Target, alpha-N-acetylgalactosaminide alpha-2,6-sialyltransferase: MQWRDSFGLSQWKQLQSEYLPYGWKNQSFAIIGNTLDLLTHPDNGRVFERKSADACVRCAVVGNGGILNGSGQGKAIDGHDYVFRVNGAVIKGFERDVGSKTSFYGFTTNSVKNSFIAYQQDGFVSVPRDPGISYIFIPAEARDYVMLAAAARGVPVLSGVDKDSRASQIFGYNPEIRQLKMIHPSFIHYVTQRFLKSPWLVLFKDLYMPSTGAMMLMTALHSCDQVSAYGFITDNYKDFSDHYYDRVKKPLVFYANHDMVMEKNLWKTLHSQELLWLYQRETKK

Starting design, a 94-residue minibinder: MTDVERLRRLHFSAIGKGSFELARQAIAVLVNSDDPEIAEQRQLLVDSPDEYAEEMAAIIRHQVKGAMGAFMLKFYGMMFDELRKIKAEQEAAQ

Backbone model:
């Protein structure tokens, strides 16, 4: 996580070699620096504080995949110490399958706004608001820094593509500073280069990055002692709808900005190595 | 100019003009370049050519309509045909 104390001239210079989301090439020092200066709480710089070095921290990371429809996994998910959710996470009416607890909500400004438009009819009318929740911005674009700054100040966005947007419209209230977190560009770069170095980096370089779900799953894998993935893509993904809240089965839609084949194969590999527990579901065919 | 930049320009131009000559040139860079970045990324496609071909076709059918979509499906079909040949050669050498 990046915050006030992680920013300085040395890091600014170091990150000039890469464009967003991997660095700050061609970005305003004032936009990046003024945003990070607002993140004044030590909790901004960490995912969570460990109560004991010996405590086993169990995390569930819940994607929106149709594999969870009728799964009955809600109690298992809520039984974890922390639950991560992403994007258009519809909870009301699906608690039996996806649980009701949310500790961390991961998103980009683009993904959350599009989710409100696309999934309002499916019940996505607010982001999760559990007591003690943290909101994790993924800095895919400059607008994510601008939106974070507006949320931290409790004011509307003053300029740019999101002008006049309010954080209260996204969150339903004004979050406290300690609830606001943003992934560091170096972590996105690390995840991409180490685990998700897709052929799309050559063919679709200006569009490609790891998915929001992948970024949350990798965050959990680097923070928690045990990680369980629910609602992520599996080999039999064609047997499931795109989302667990789809009323009519819809095929998973692939876009050039993510490599879902590589992510699928990564989750399968991590599961086989016992580094990650991946919820899988057999269907009769 | 690096082979990565050359591949990007050929790829973009082949699609923009609907040119199979430029498509063949882009494929030639992808399959033959000694650039470490291209070679690494090429091997990922070679390891799973059918899965990536299906993913690419699904993207194009969903997002690109008409003659442009038809061209792109043929272009990437030619690309994966070459990648499958490389896979077969690698398996025969084992």
């Amino acid at each position: 996580m990046q915050w006030r104390d992680s920013f300085g001239l040395s890091q600014w210079k170091q990150l000039q070699s890469e464009y967003l989301p991997y660095g700050w090439k061609n970005q305003s020092f004032a936009i990046i620096g003024n945003t990070l200066d607002l993140l004044t709480h030590p909790d901004n710089g960490r995912v969570f504080e460990r109560k004991s070095a010996d405590a086993c921290v169990r995390c569930a990371v819940v994607g929106n995949g149709g594999i969870l429809n009728g799964s009955g996994q809600g109690k298992a998910i809520d039984g974890h110490d922390y639950v991560f959710r992403v994007n258009g996470a519809v909870i009301k009416g699906f608690e039996r399958d996806v649980g009701s607890k949310t500790s961390f909500y991961g998103f980009t400004t683009n993904s959350v706004k599009n989710s409100f438009i696309a999934y309002q009819q499916d019940g996505f009318v607010s982001v999760p608001r559990d007591p003690g929740i943290s909101y994790i911005f993924i800095p895919a674009e400059a607008r994510d820094y601008v939106m974070l700054a507006a949320a931290a100040r409790g004011v509307p966005v003053l300029s740019g593509v999101d002008k006049d947007s309010r954080a209260s419209q996204i969150f339903g209230y004004n979050p406290e500073i300690r609830q606001l977190k943003m992934i560091h560009p170096s972590f996105i770069h690390y995840v991409t280069q180490r685990f998700l170095k897709s052929p799309w980096l050559v063919l679709f370089k200006d569009l490609y990055m790891p998915s929001t779900g992948a970024m949350m799953l990798m965050t959990a894998l680097h923070s928690c002692d045990q990680v369980s993935a629910y609602g992520f893509i599996t080999d039999n993904y064609k047997d499931f709808s795109d989302h667990y809240y789809d009323r009519v089965k819809k095929p998973l839609v692939f876009y050039a900005n993510h490599d879902m084949v590589m992510e699928k194969n990564l989750w399968k590999t991590l599961h086989s190595q016992e580094l990650l527990w991946l919820y899988q579901r057999e269907t009769k065919k | 100019m690096t082979d990565v930049e050359r591949l990007r320009r050929l790829h973009f131009s082949a699609i923009g003009k609907g040119s199979f000559e430029l498509a063949r040139q882009a494929i030639a860079v992808l399959v033959n370049s000694d650039d470490p970045e291209i070679a690494e990324q090429r091997q990922l496609l070679v390891d799973s050519p059918d899965e990536y071909a299906e993913e690419m076709a699904a993207i194009i059918r969903h997002q690109v309509k008409g003659a442009m979509g038809a061209f792109m499906l043929k272009f990437y079909g030619m690309m994966f045909d070459e990648l499958r040949k490389i896979k077969a050669e690698q398996e025969a050498a084992q």

The site on the target comprised a hydrophobic stretch (P199, W200, V202, L203, F204), a loop carrying F254 and Y255, and a helix carrying V261, M262 and N265. Its charged residues included K197, K205, K238, D259 and K264. All structures, and all effects on binding, were computed rather than measured.

The first variant combined M56R and M68K. Binder M56, in helix 4, lay against target W200 and F204, while M68, in helix 5, had no stable target contact. Following these substitutions, the complex showed improved predicted binding, and both were kept. R56 still touched W200, and binder R8 gained hydrogen bonds to the backbone of target L201 and V202. Arginine can stack on tryptophan, which may have helped, but neither substitution was tested alone.

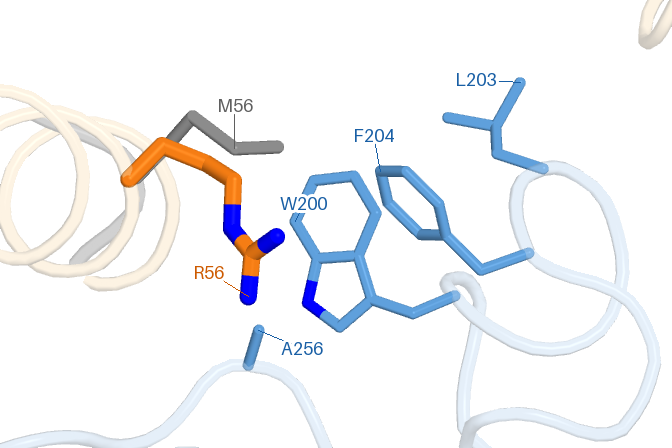
M56R with target W200, L203, F204 and A256; close-ups show the old side chain in gray, the new one in orange and target residues in blue. In every panel, a dashed line is a polar contact in that particular model; the text follows the consensus of the predictions, so the two can differ.

Next, L7V was paired with E51P. Binder L7, in helix 1, touched target V202 and L203; E51, in helix 4, touched target V261 and formed a salt bridge with K264. In terms of predicted binding, the pair was a large step backward from the best design so far. The binder could not be placed reliably. Proline removed the charge and may have distorted the helix, while valine had less reach than leucine.

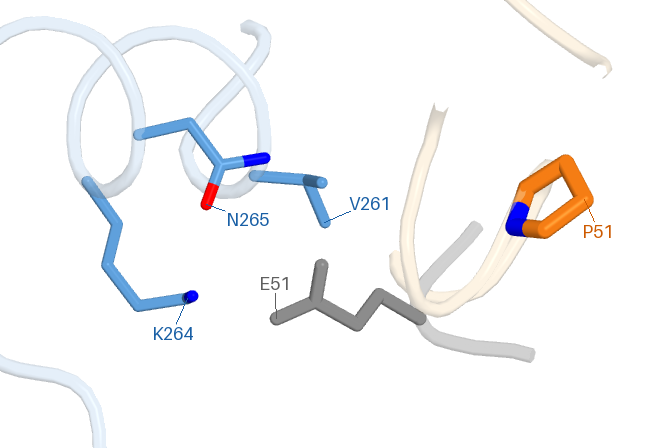
E51P laid onto the earlier design's pose, with target V261, K264 and N265.

R8A and E51H changed the same glutamate along with helix 1's R8, which bonded to the target backbone and touched V202, L203 and K205. With these substitutions, the binder's modelled hold loosened sharply. No dependable pose emerged. Losing the backbone hydrogen bonds, the salt bridge or both could have been responsible.

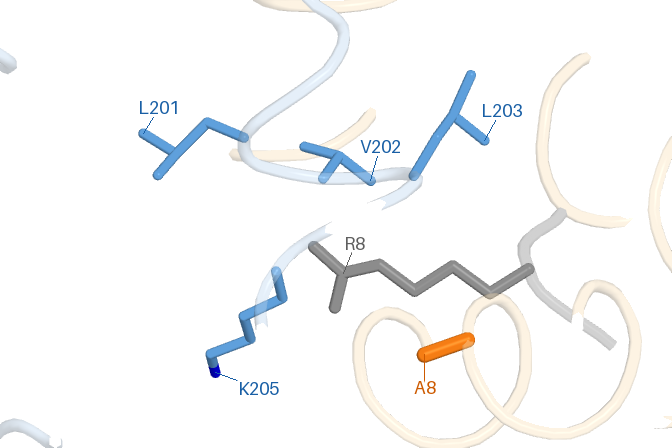
R8A with target L201, V202, L203 and K205.

L45D replaced a helix 3 leucine that rested on target P199 and W200. Following this substitution, predicted binding was impaired. The binder's position became uncertain, probably because a carboxylate is costly to bury against nonpolar rings.

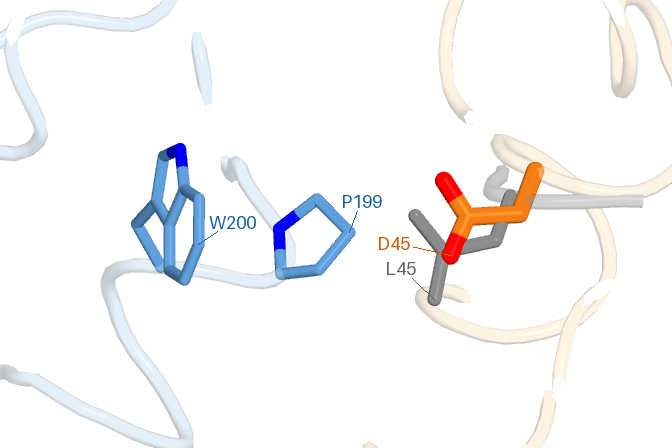
L45D with target P199 and W200.

The same leucine was changed in L45K, together with I59Y in helix 4, where isoleucine met target F254, Y255 and A256. In computed binding, this variant fell far behind the best design so far. It gave no trustworthy structure. Lysine's charge may have suited the nonpolar patch poorly, or tyrosine may have crowded the target loop.

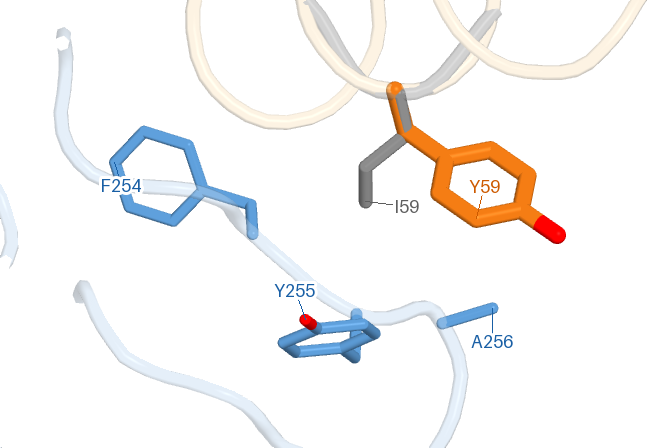
I59Y laid onto the earlier design's pose, with target F254, Y255 and A256.

L45W and R56Y put aromatic rings at binder positions that both touched target W200, with L45 also touching P199. With this pair, the predicted hold loosened. No clear binding arrangement was found. The rings may have been too bulky for the space around W200, though their effects were not separated.

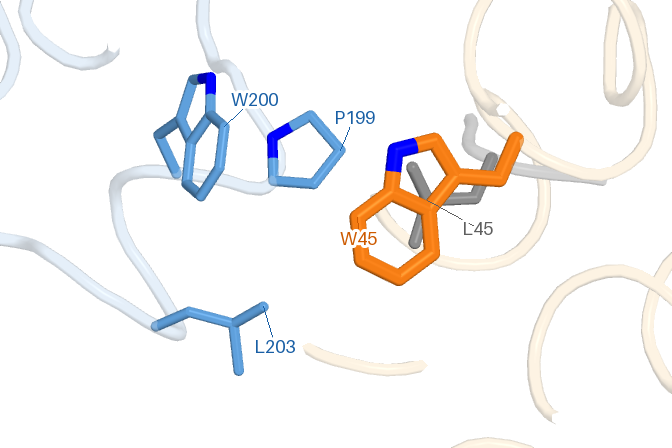
L45W with target P199, W200 and L203.

E51D shortened the binder's acidic side chain beside target V261 and K264. Following this substitution, the complex showed better predicted binding, and D51 was carried forward. Aspartate preserved both the packing and the salt bridge. Elsewhere, binder S48 gained a hydrogen bond to target N265, and binder I38 and R56 reached target V202 and F204, respectively. The shorter acid may have let the binder settle more favorably.

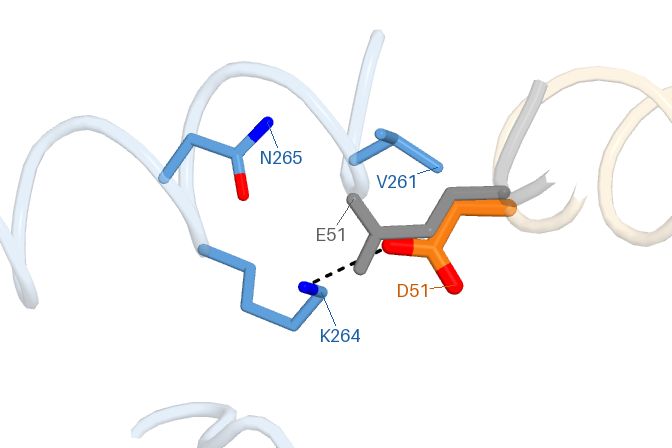
E51D with target V261, K264 and N265.

R56D reversed the charge of a binder residue that now touched target W200 and F204 and hydrogen-bonded to Y208. In terms of predicted binding, it was a major setback. The complex could not be modelled with confidence. Aspartate was probably too short to replace these contacts, and aromatic faces generally favor cations over anions.

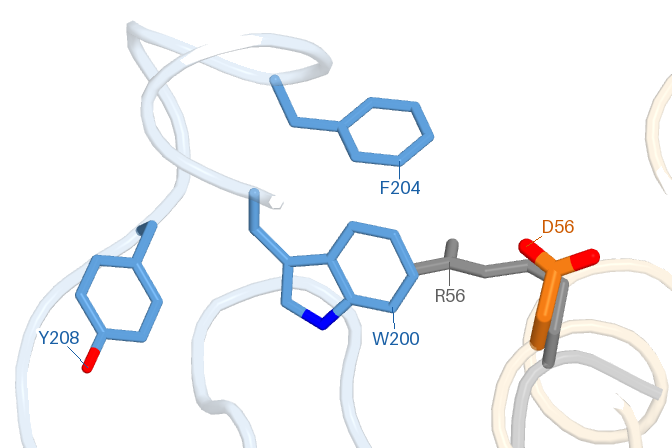
R56D with target W200, F204 and Y208.

L45E returned to the binder leucine against target P199 and W200. With glutamate there, the modelled hold weakened greatly. No reliable pose was obtained, and the result, like that for aspartate, suggested that this patch tolerated buried charge poorly.

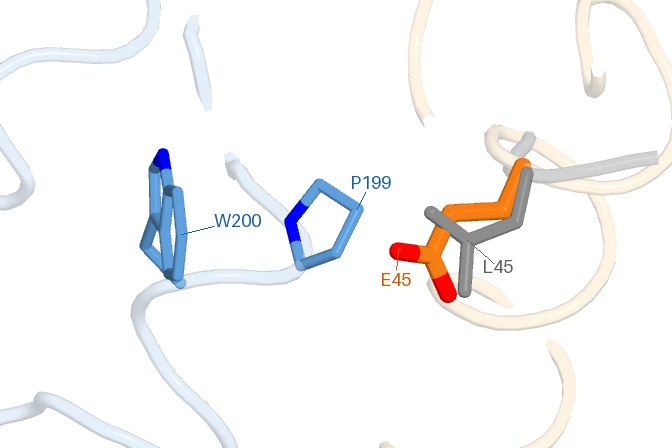
L45E with target P199 and W200.

S48A removed the hydroxyl through which a binder loop hydrogen-bonded to target N265. Following this substitution, predicted binding was severely impaired. Alanine made no lasting target contact, binder L7 and I38 lost target V202, and binder R56 lost target F204. A change in loop shape may have shifted the neighboring helices.

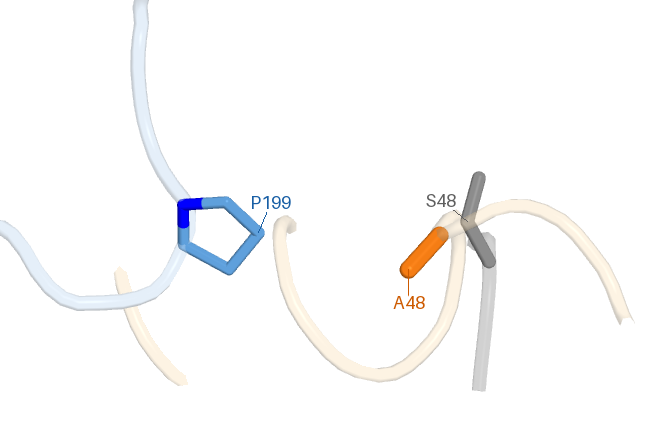
S48A with target P199, the old binder laid onto the new pose.

E55D shortened a helix 4 glutamate that touched target F254 and V261, sat near the like-charged D259, and hydrogen-bonded to the backbone of M260 and V261. In computed binding, it was a step backward from the best design so far. D55 kept only the F254 contact, suggesting that glutamate's length was needed to reach the target backbone.

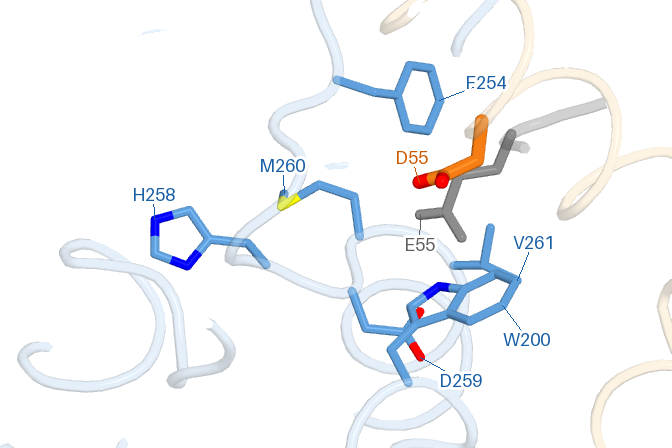
E55D with target W200, F254, H258, D259, M260 and V261.

Q41F was combined with Y52K. Binder Q41, in helix 3, touched target P199 and V202; Y52, in helix 4, nestled among target P199, W200, D259 and V261, hydrogen-bonding to D259. With these substitutions, the predicted hold became much looser. The binder's placement was unresolved. Losing the central tyrosine ring was a plausible cause, but a poor fit of F41 could not be excluded.

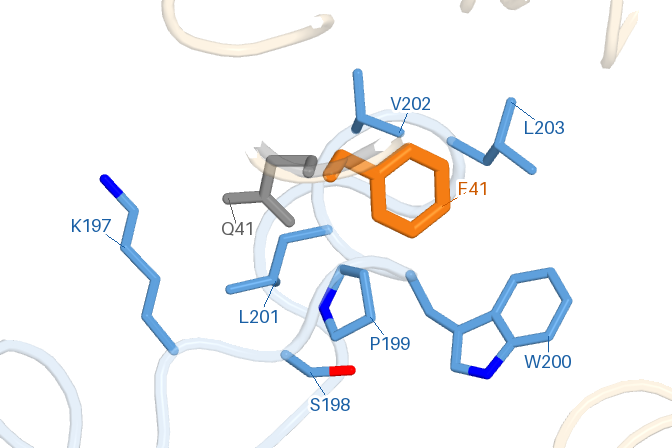
Q41F laid onto the earlier design's pose, with target residues K197 through L203.

Q41M and H62R changed that glutamine, beside target P199 and V202, and a helix 4 histidine with no consistent target contact. Following this pair, the complex showed greatly improved predicted binding, and both were kept. M41 lay across target P199, W200, V202 and L203, while R62 hydrogen-bonded to the backbone of target F254. Binder F12 and L44 also gained contacts with target F204 and M262, respectively. Flexible, nonpolar methionine probably suited the hydrophobic stretch, and arginine had the length to reach the loop, but their separate contributions were unknown.

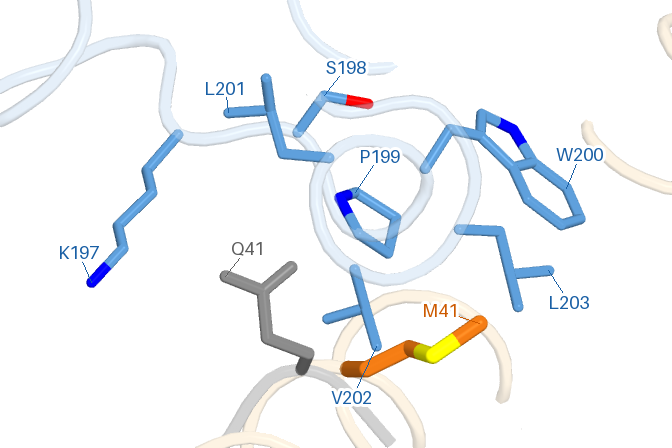
Q41M with target residues K197 through L203.

D51N and F80Q neutralized the binder acid beside target V261 and K264 and replaced a helix 5 phenylalanine that touched target W200. In terms of predicted binding, the variant was far below the best design so far. Neither new residue kept a stable target contact. The lost salt bridge, the lost aromatic packing or both may have accounted for this.

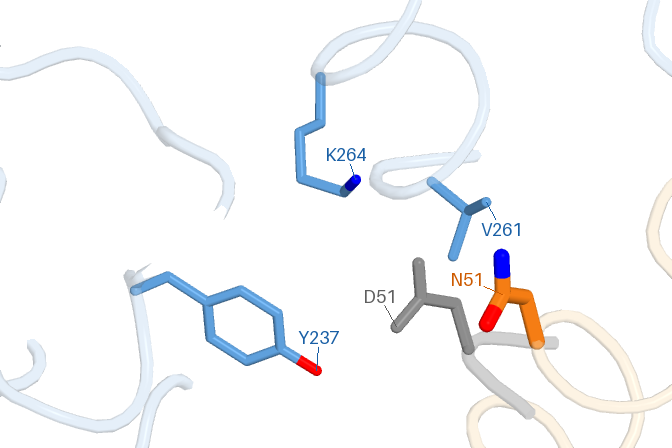
D51N with target Y237, V261 and K264.

S48E put glutamate in place of the loop serine that hydrogen-bonded to target N265. With it, the modelled hold was essentially unchanged, and serine was retained. E48 only grazed target V261 and N265, while binder E40 gained a salt bridge with target K197. The serine's hydrogen bond therefore seemed dispensable; given the alanine result, the loop may simply have preferred a polar residue.

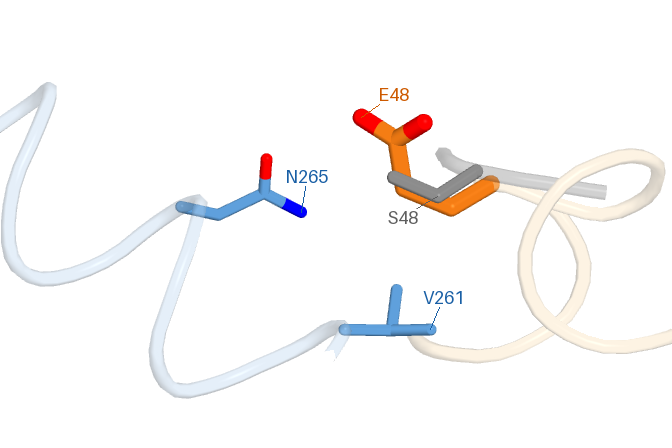
S48E with target V261 and N265.

Y52W enlarged the binder ring that sat among target P199, W200 and V261 and hydrogen-bonded to D259. Following this substitution, the complex showed weaker predicted binding. Tryptophan kept the packing and reached target M262 but lost the hydrogen bond. Binder L44 and S48 also lost their links to target M262 and N265, so the larger ring may have displaced its neighbors.

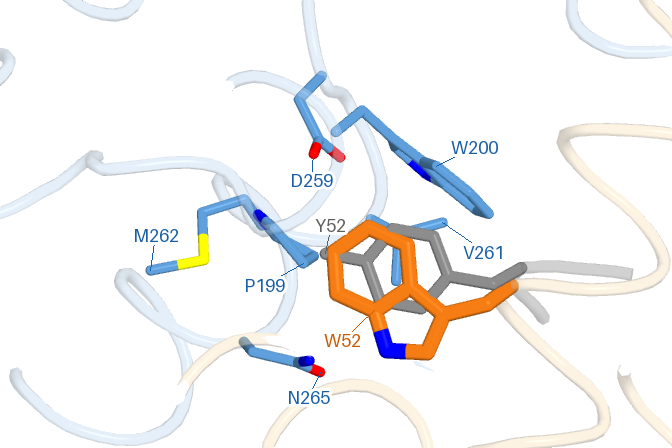
Y52W with target P199, W200, D259, V261, M262 and N265.

The best design overall carried Q41M, E51D, M56R, H62R and M68K. It was predicted to bind far better than the starting design, with a confidently modelled interface.

Final design: MTDVERLRRLHFSAIGKGSFELARQAIAVLVNSDDPEIAEMRQLLVDSPDDYAEERAAIIRRQVKGAKGAFMLKFYGMMFDELRKIKAEQEAAQ

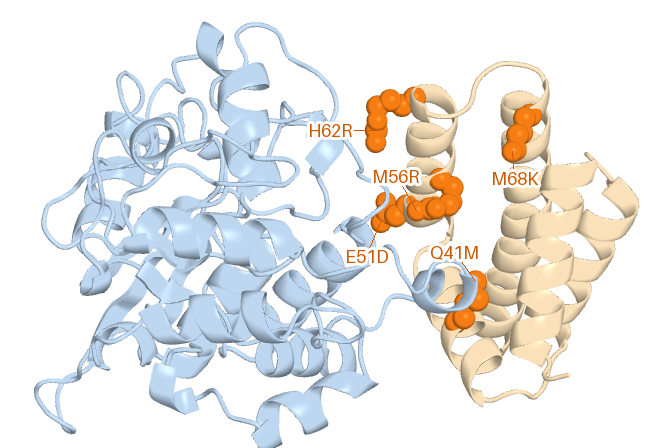
The whole final complex, with the target in pale blue, the binder in pale orange and side chains that differ from the start as orange spheres.

The predictions favored a binder that covered target P199 through F204 with medium-sized nonpolar side chains, such as M41 and L45, and placed tyrosine at position 52 to pack there while hydrogen-bonding to target D259. Around this core, they favored aspartate at 51 facing target K264, glutamate at 55 beside target F254 and V261, arginine at 56 against target W200, and serine or glutamate at 48. Binder R8 and R62 bonded to the target backbone, and L7, I59 and F80 added packing, though these positions, like 41, were changed only in pairs. Predicted binding suffered from acids at 45 or 56, alanine at 48, a shorter acid at 55 and tryptophan at 52, and from every pair that removed the negative charge at 51.